Antibody substitutions at the surface of an ASCH domain protein

The surface covered by this antibody Fv lay on an ASCH domain-containing protein from Lactiplantibacillus. It was built from a helix near the N-terminus, helical stretches later in the chain and neighbouring loops. Every structure and binding effect described here was predicted by computation, not measured.

Target sequence: MTTMQLIHPQWLLIKSGLKTIEIRLNDAKRQALQVGDIVNFIDLTTGQQLTTQLIDITRFASFESLLSEYTAVQVGSAPGTPVTQMVQEMLTLYSPVQVAQSGVVALQVRPLIGQ

Starting Fv: VH: EVQLVESGGGLVQPGGSLRLSCAASGFTYDDHSDNWVRQAPGKGLEWVGEIYSKTLIGTTHYAESVKGRFTISRDDSKNSLYLQMNSLKTEDTAVYYCARLSYTFGFLGISYLPDMPWGQGTTVTVSS VL: DIVMTQTPLSLSVTPGQPASISCKSSQSLLELNGNNGLNWVLQKPGQSPQRLIYEATKRASGVPDRFSGSGSGTDFTLKISRVEAEDVGVYYCMQTKFPHTFGQGTKLEIK

Folding the sequences together gives this model.
């Protein structure tokens, strides 16, 4: 079981099923993940936990290529948000050097029953 | 632009129930939270609770002082917000306002829009 | 709950003079996007509240530029560069990062 943190709006979006794709650097922690793993998301505002199952993992060289494969809502942005804006937001969280070193990963998650 | 009008206030005995309404007019297709805020006579503003619309539809939050007694709901077909108040206490006596917070969201959090329309208020008096 | 503490609670100002109101929150209101979930709300006598400032520093629609907000994290200030008679009322800070809470209010009066 792997634990990850989310800001409150992103946590709610996964809980509702509207967001299905969590984006991270493909660092050592994410490289150890396998399809079928349990991923537990902690809401940074409330401390509540959301148990999900990892149902797919797709690796990309860049945020641009990743964000072009999914809708804005699937990745946790407002409907119609341009890819260029979403990339800029991700580069606020992760530097171009970090992206070049590890690449990025789309984690497809599904909330488990009883959440 | 959105306009909000509250109704349903009145005199009720302690332990009673009352349902307030907030009718919205004007038209937006944005994510927002609709809020109830109250003001006891001679006192400051107190947030009561909120309900989200659009992407986060149906999510509610309540002030601790009203949890378990008050319920917020929406009827989108009537563009209306409701506050069901049960087990009323004398300290619930107040003018009740509805107010709307519109927002957008992304990977870095929430960004709010400039307008925050408020209704004109409806008075609830809880007295024996 | 997040406690919002305003100072002063009462202000008496000569028309044309500046005014300043402080608001402190018990926890940081700063978001990852650099915005703060901090609002300033004015309730004029006999009227419904109206928002003056959102995201700590941004004026709401129609608010005169003599009103300005500043601060980040836990410490915030509302300034009125030149108080006018129409500015009388009670000023509240309100946070929106957590389940919302208001400060106690600051009553502004004209001397």
């Amino acid at each position: 079981m792997t634990t990850m943190q989310l800001i409150h709006p992103q946590w709610l979006l996964i809980k509702s099923g509207l967001k299905t794709i969590e984006i991270r650097l493909n660092d050592a922690k994410r490289q150890a993940l396998q399809v079928g793993d349990i991923v537990n998301f902690i809401d940074l505002t409330t401390g509540q936990q959301l148990t999900t199952q990892l149902i797919d993992i797709t690796r990309f060289a860049s945020f641009e290529s990743l964000l072009s494969e999914y809708t804005a809502v699937q990745v946790g942005s407002a409907p119609g948000t341009p890819v260029t804006q979403m990339v800029q937001e991700m580069l606020t969280l992760y530097s171009p050097v970090q992206v070049a070193q590890s690449g990025v990963v789309a984690l497809q998650v599904r909330p488990l029953i009883g959440q | 632009e959105v306009q909000l009008v509250e109704s349903g206030g009145g005199l009720v005995q302690p332990g009673g129930s009352l349902r307030l309404s907030c009718a919205a007019s004007g038209f937006t297709y944005d994510d927002h939270s609709d809020n109830w805020v109250r003001q006891a006579p001679g006192k400051g503003l107190e947030w009561v609770g909120e309900i989200y619309s659009k992407t986060l539809i149906g999510t509610t939050h309540y002030a601790e002082s009203v949890k378990g007694r008050f319920t917020i709901s929406r009827d989108d077909s009537k563009n209306s917000l409701y506050l069901q108040m049960n087990s009323l206490k004398t300290e619930d006596t107040a003018v009740y306002y509805c107010a709307r917070l519109s927002y957008t969201f992304g990977f870095l959090g929430i960004s709010y829009l400039p307008d925050m329309p408020w209704g004109q208020g409806t008075t609830v008096t809880v007295s024996s | 709950d997040i406690v919002m503490t305003q100072t002063p609670l009462s202000l008496s100002v000569t028309p044309g003079q500046p005014a300043s109101i402080s608001c402190k929150s018990s926890q940081s209101l700063l978001e990852l996007n650099g915005n703060n979930g901090l609002n300033w709300v004015l309730q004029k006598p006999g009227q419904s509240p109206q928002r003056l400032i959102y995201e700590a520093t941004k004026r709401a629609s129609g608010v005169p530029d003599r009103f300005s907000g500043s601060g980040s994290g836990t410490d915030f200030t509302l300034k009125i560069s030149r108080v006018e008679a129409e500015d009388v009322g009670v000023y509240y800070c309100m946070q929106t990062k957590f389940p919302h809470t208001f400060g106690q209010g600051t009553k502004l009066e004209i001397k």

Numbering runs sequentially along each chain and follows no antibody scheme. Binder residues are marked VH or VL, and unmarked residues belong to the target. Each candidate carried one substitution and was compared with the parent sequence, meaning the best design up to that point.

1. VH L108Y replaced a CDR-H3 leucine that rested against E89, T92 and L93 on a target helix. Modelled in complex with the target, the candidate was seemingly a much weaker binder, and leucine stayed. No reliable pose emerged, so poor accommodation of the larger ring could only be conjectured.

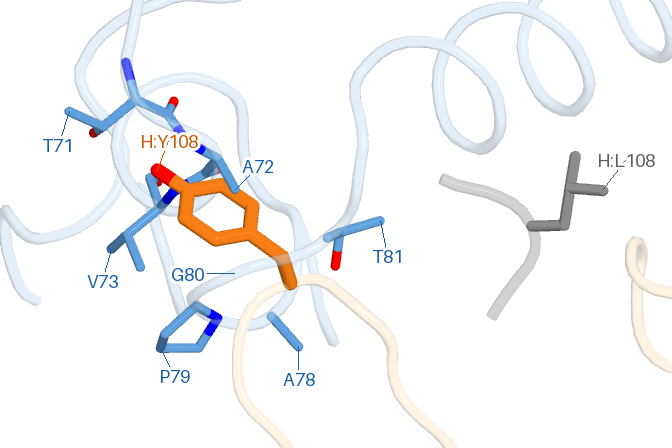
VH L108Y overlaid on the parent's pose, with the old side chain gray, the new one orange and target residues, including V73, A78 and T81, blue. Throughout, dashed lines are the polar contacts of just the one model drawn; the text counts only contacts that most of the models share.

2. VL F98L changed a CDR-L3 phenylalanine that lay against the loop residue T45. Benchmarked against the parent sequence, the candidate ranked far higher for predicted binding and became the new parent. The leucine only grazed H8 and T45. In CDR-H2, however, VH I57 gained contact with L12, K15 and S16, while VH T55 left L18. The smaller side chain may have let the Fv settle better against the N-terminal helix.

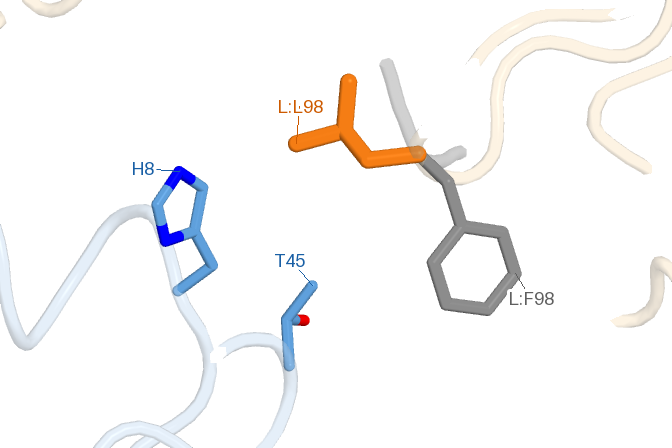
VL F98L with target residues H8 and T45.

3. VL L32F enlarged a CDR-L1 leucine that just brushed I7. Its predicted affinity, set against the parent sequence, came out behind, and the substitution was dropped. The phenylalanine made fuller contact with I7, so the contacts did not explain the decline.

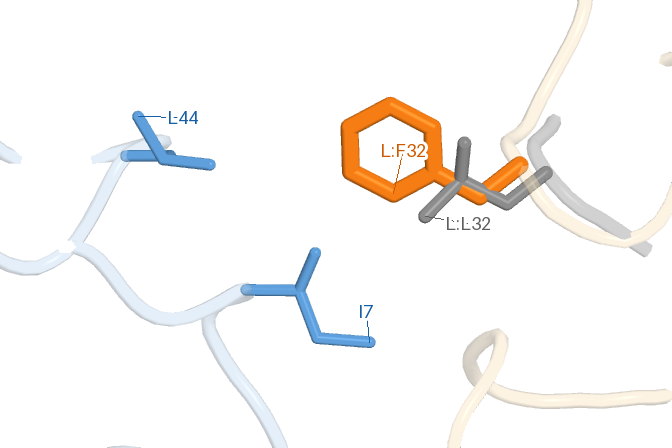
VL L32F beside target residues I7 and L44.

4. VH G109M added a side chain to a CDR-H3 glycine in slight contact with I7. In the modelled complex, this candidate appeared to bind far more weakly, and glycine was retained. Methionine still only skimmed I7, and the pose shifted: VL L32 reached L44, but VH I57 lost L12 and K15, and VH F105 lost G76. Glycine's small size or backbone freedom probably helped seat the loop.

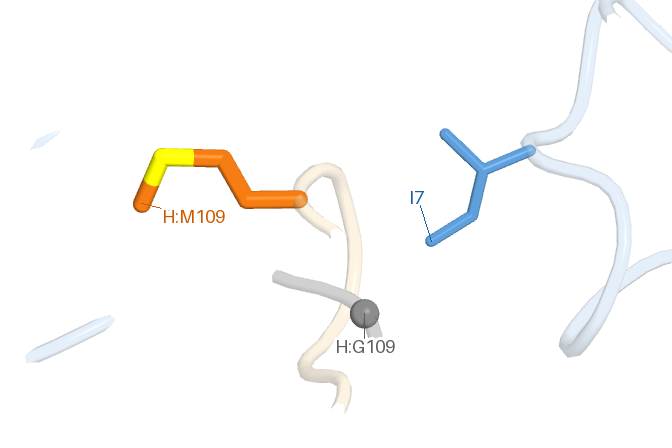
VH G109M near target residue I7.

5. VH G106Y altered another CDR-H3 glycine, whose backbone hydrogen-bonded to Q10. Against the parent sequence, it ranked far lower for computed binding and was set aside. Tyrosine kept the bond and reached T81, while VH T55 met L18 and VL L98 met H8. However, VH I57 lost L12, VH L108 lost T92, and the framework residue VH H61 lost its hydrogen bond to H8. Making room for the ring apparently cost more than the new contacts returned.

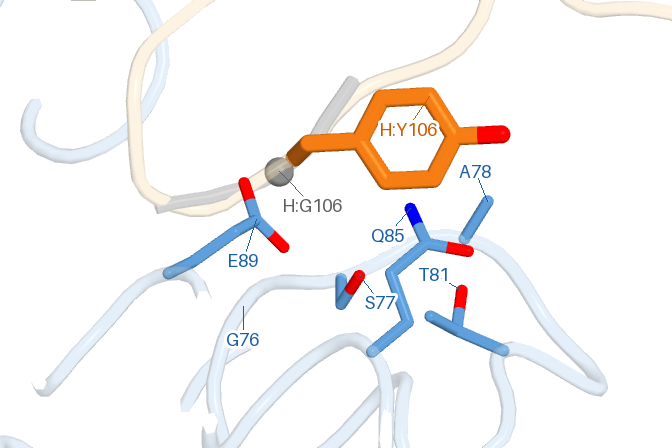
VH G106Y with target residues including S77, T81 and Q85.

6. VH F107P replaced a CDR-H3 phenylalanine that contacted I23, L67, V75, M86, E89 and M90 and made a backbone hydrogen bond to E89. The expected affinity came out about even, and the parent sequence stood. Proline touched only E89 and M90, but the backbones of VH L108 and VH G109 now bonded to E89, and VH L108 exchanged T92 for M90. These neighbouring gains may have offset the loss of the aromatic ring.

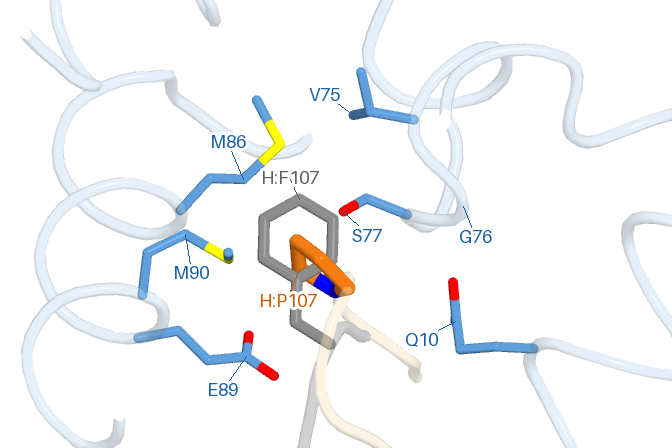
VH F107P among target residues including V75, M86, E89 and M90.

7. VH F107K put lysine in place of the same phenylalanine, on the largely nonpolar patch around V75, M86 and M90. Modelled with the target, it seemed a far weaker binder and was not kept. Its placement was too uncertain to assign contacts. Burying a charge there was probably costly, even with the acidic E89 nearby.

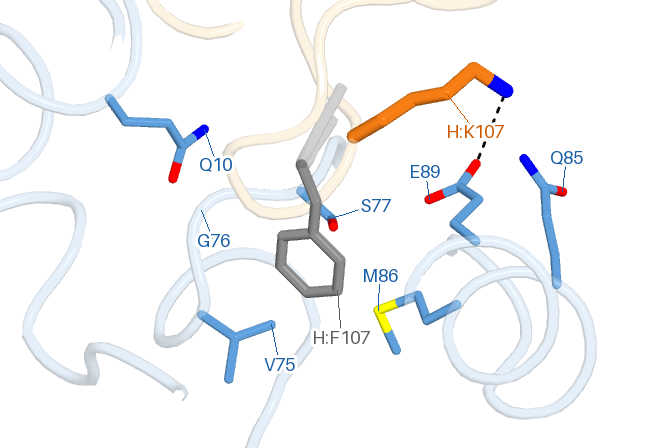
VH F107K with target residues including V75, M86 and E89.

8. VH F105N changed a CDR-H3 phenylalanine that lay across L13, G76, S77 and A78 and shared a backbone-to-backbone hydrogen bond with A78. Benchmarked against the parent sequence, it ranked much lower for predicted binding and was discarded. The model gave no dependable pose. A polar amide may have been poorly suited to the space beside L13.

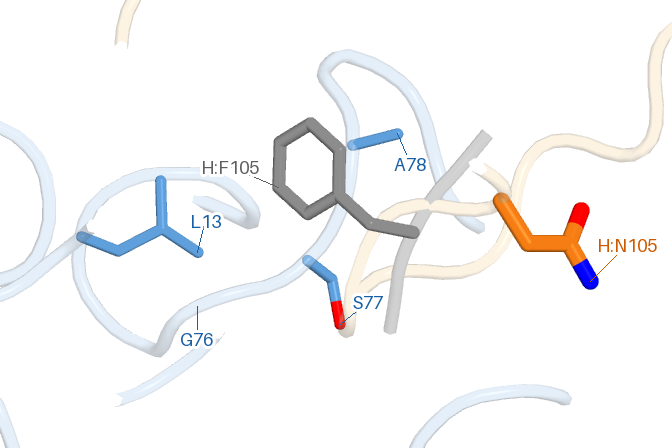
VH F105N overlaid on the parent's pose, with target residues L13, G76, S77 and A78.

9. VH G106P placed proline at the glycine whose backbone bonded to Q10. Its computed affinity came out far behind the parent's, so glycine remained. No trustworthy arrangement of the complex was found. Proline restricts the backbone and lacks an amide hydrogen; taken with the tyrosine result, this suggested a need for a small, flexible residue.

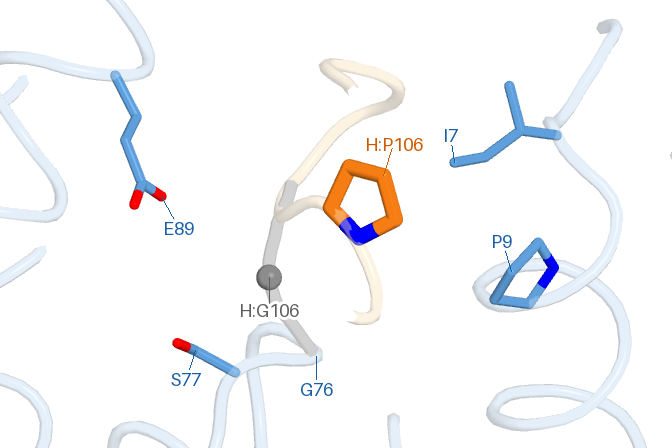
VH G106P with target residues I7, P9, G76, S77 and E89.

10. VH L108R exchanged the leucine lying on E89, T92 and L93 for arginine. The modelled candidate looked a much weaker binder and was not carried forward. Arginine kept those partners and added a hydrogen bond to T92, but VH I57 lost L12 and VH H61 lost its bond to H8. The long, charged side chain may have disturbed the fit at the N-terminal helix.

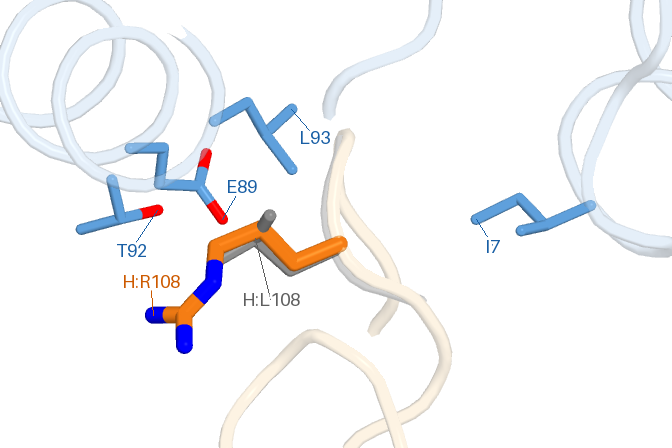
VH L108R with target residues I7, E89, T92 and L93.

11. VH L56V shortened a CDR-H2 leucine that sat against L12 and L13. Compared with the parent sequence, it ranked far lower for expected binding, and leucine stayed. The pose could not be established with confidence. Valine is also hydrophobic, but it branches closer to the backbone and perhaps could not reach the helix.

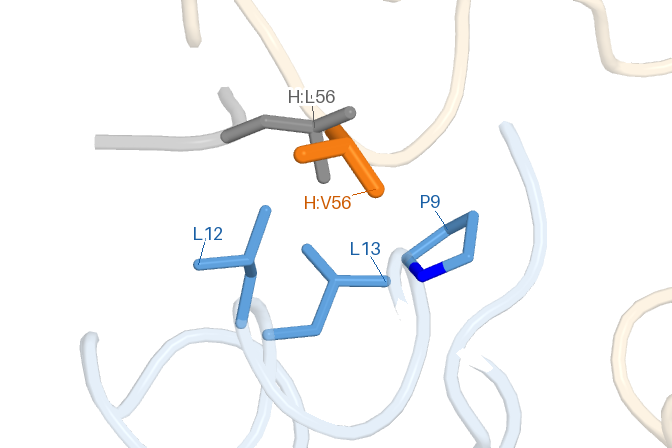
VH L56V beside target residues P9, L12 and L13.

12. VH F107N introduced a small amide where phenylalanine contacted V75, M86, M90 and their neighbours. Its predicted affinity fell far behind, leaving the parent sequence unchanged. No reliable contacts could be read, but the result suggested that this patch disfavored polar side chains even when uncharged.

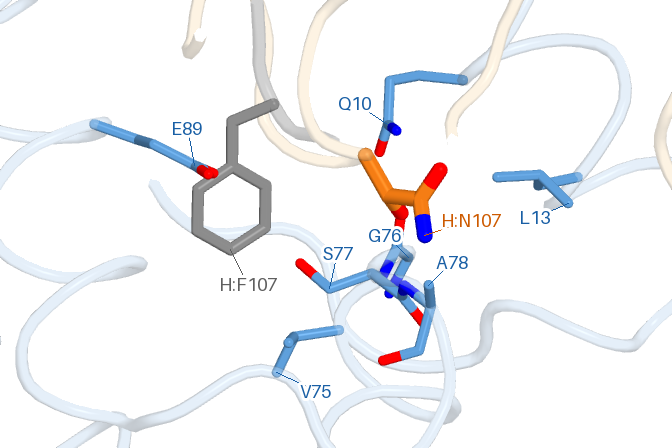
VH F107N with target residues including Q10, V75 and E89.

13. VH F107L gave that same phenylalanine's place on the patch to leucine. Modelled in complex with the target, the candidate was seemingly a stronger binder, and it became the parent sequence. Leucine contacted V75, G76, S77, M86, E89 and M90. It gave up I23, L67 and the backbone bond to E89, and VH L108 lost T92. A compact nonpolar side chain probably fitted better here, despite its shorter reach.

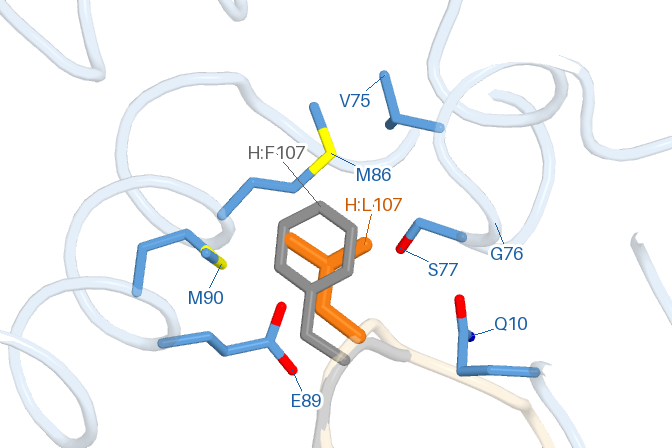
VH F107L among target residues including V75, G76, M86 and M90.

14. VH F105I replaced the phenylalanine that covered L13, G76, S77 and A78 and bonded to the backbone of A78. Benchmarked against the parent sequence, it ranked higher for predicted binding and was adopted. Isoleucine preserved the hydrogen bond but not the ring's packing, while VH Y52 in CDR-H2 gained contact with L12. A smaller residue that remained hydrophobic may have eased the approach of CDR-H2, although the contacts explained the gain only partly.

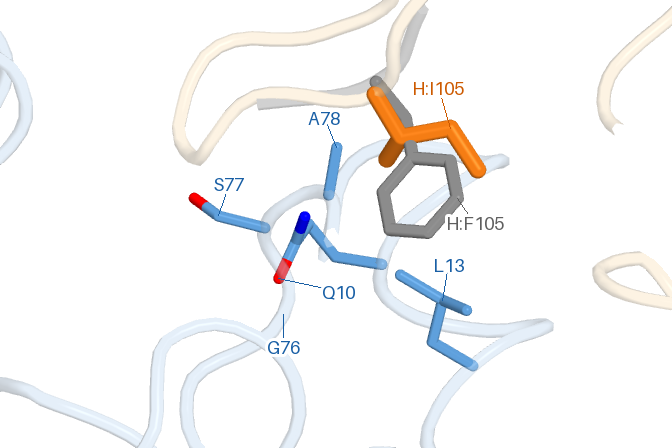
VH F105I with target residues Q10, L13, G76, S77 and A78.

15. VH L107Y changed the leucine that now rested on V75, G76, M86 and M90. Its computed affinity, set against the parent sequence, came out far behind, and leucine was kept. The pose shifted, leaving tyrosine against E89 alone, with a backbone hydrogen bond to it. Since phenylalanine had been tolerated in an earlier parent, the hydroxyl was a plausible cause, adding both length and polarity.

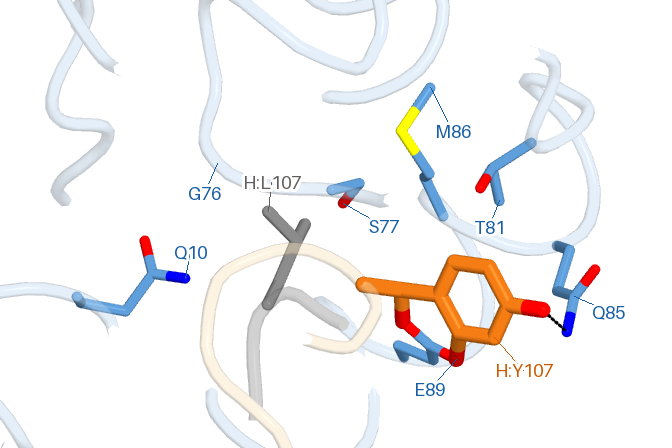
VH L107Y with target residues including G76, M86 and E89.

The best design overall combined VL F98L, VH F107L and VH F105I. It ranked far above the start for predicted binding, and its interface was modelled with confidence.

Final Fv: VH: EVQLVESGGGLVQPGGSLRLSCAASGFTYDDHSDNWVRQAPGKGLEWVGEIYSKTLIGTTHYAESVKGRFTISRDDSKNSLYLQMNSLKTEDTAVYYCARLSYTIGLLGISYLPDMPWGQGTTVTVSS VL: DIVMTQTPLSLSVTPGQPASISCKSSQSLLELNGNNGLNWVLQKPGQSPQRLIYEATKRASGVPDRFSGSGSGTDFTLKISRVEAEDVGVYYCMQTKLPHTFGQGTKLEIK

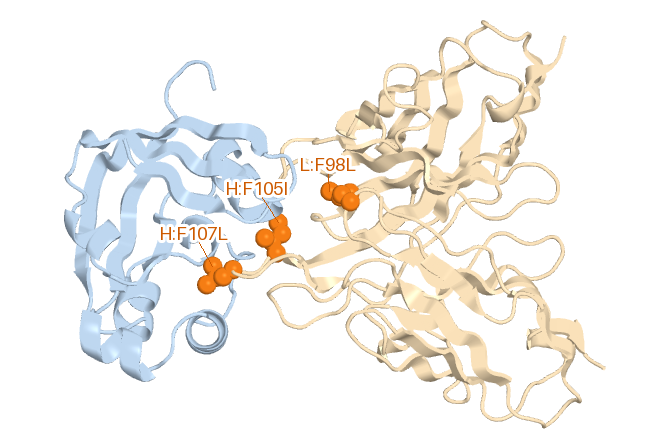
The whole final complex, with the target pale blue, the binder pale orange and the side chains that differ from the start as orange spheres.

For this target, the predictions favored an interface carried mainly by CDR-H3 and CDR-H2. In CDR-H3, they preferred medium-sized aliphatic side chains: VH L107 on V75, G76, M86 and M90, VH L108 against E89 and L93, and VH I105 with its backbone bonded to A78. VH G106, bonded to Q10, and VH G109 were best left as glycine. On the N-terminal helix, the models favored the reach of VH L56 toward L12 and L13, supported by VH Y52, VH I57, VH T59, VH H61 and VH I110, none of which was varied. Leucine was preferred to phenylalanine at both VL 32 and VL 98.

The predictions argued against polar or charged side chains at VH 105, VH 107 and VH 108, tyrosine included at the last two, and against replacing either glycine or shortening VH L56. They favored compact nonpolar residues that preserved the fit across the whole site over larger ones that added a local contact.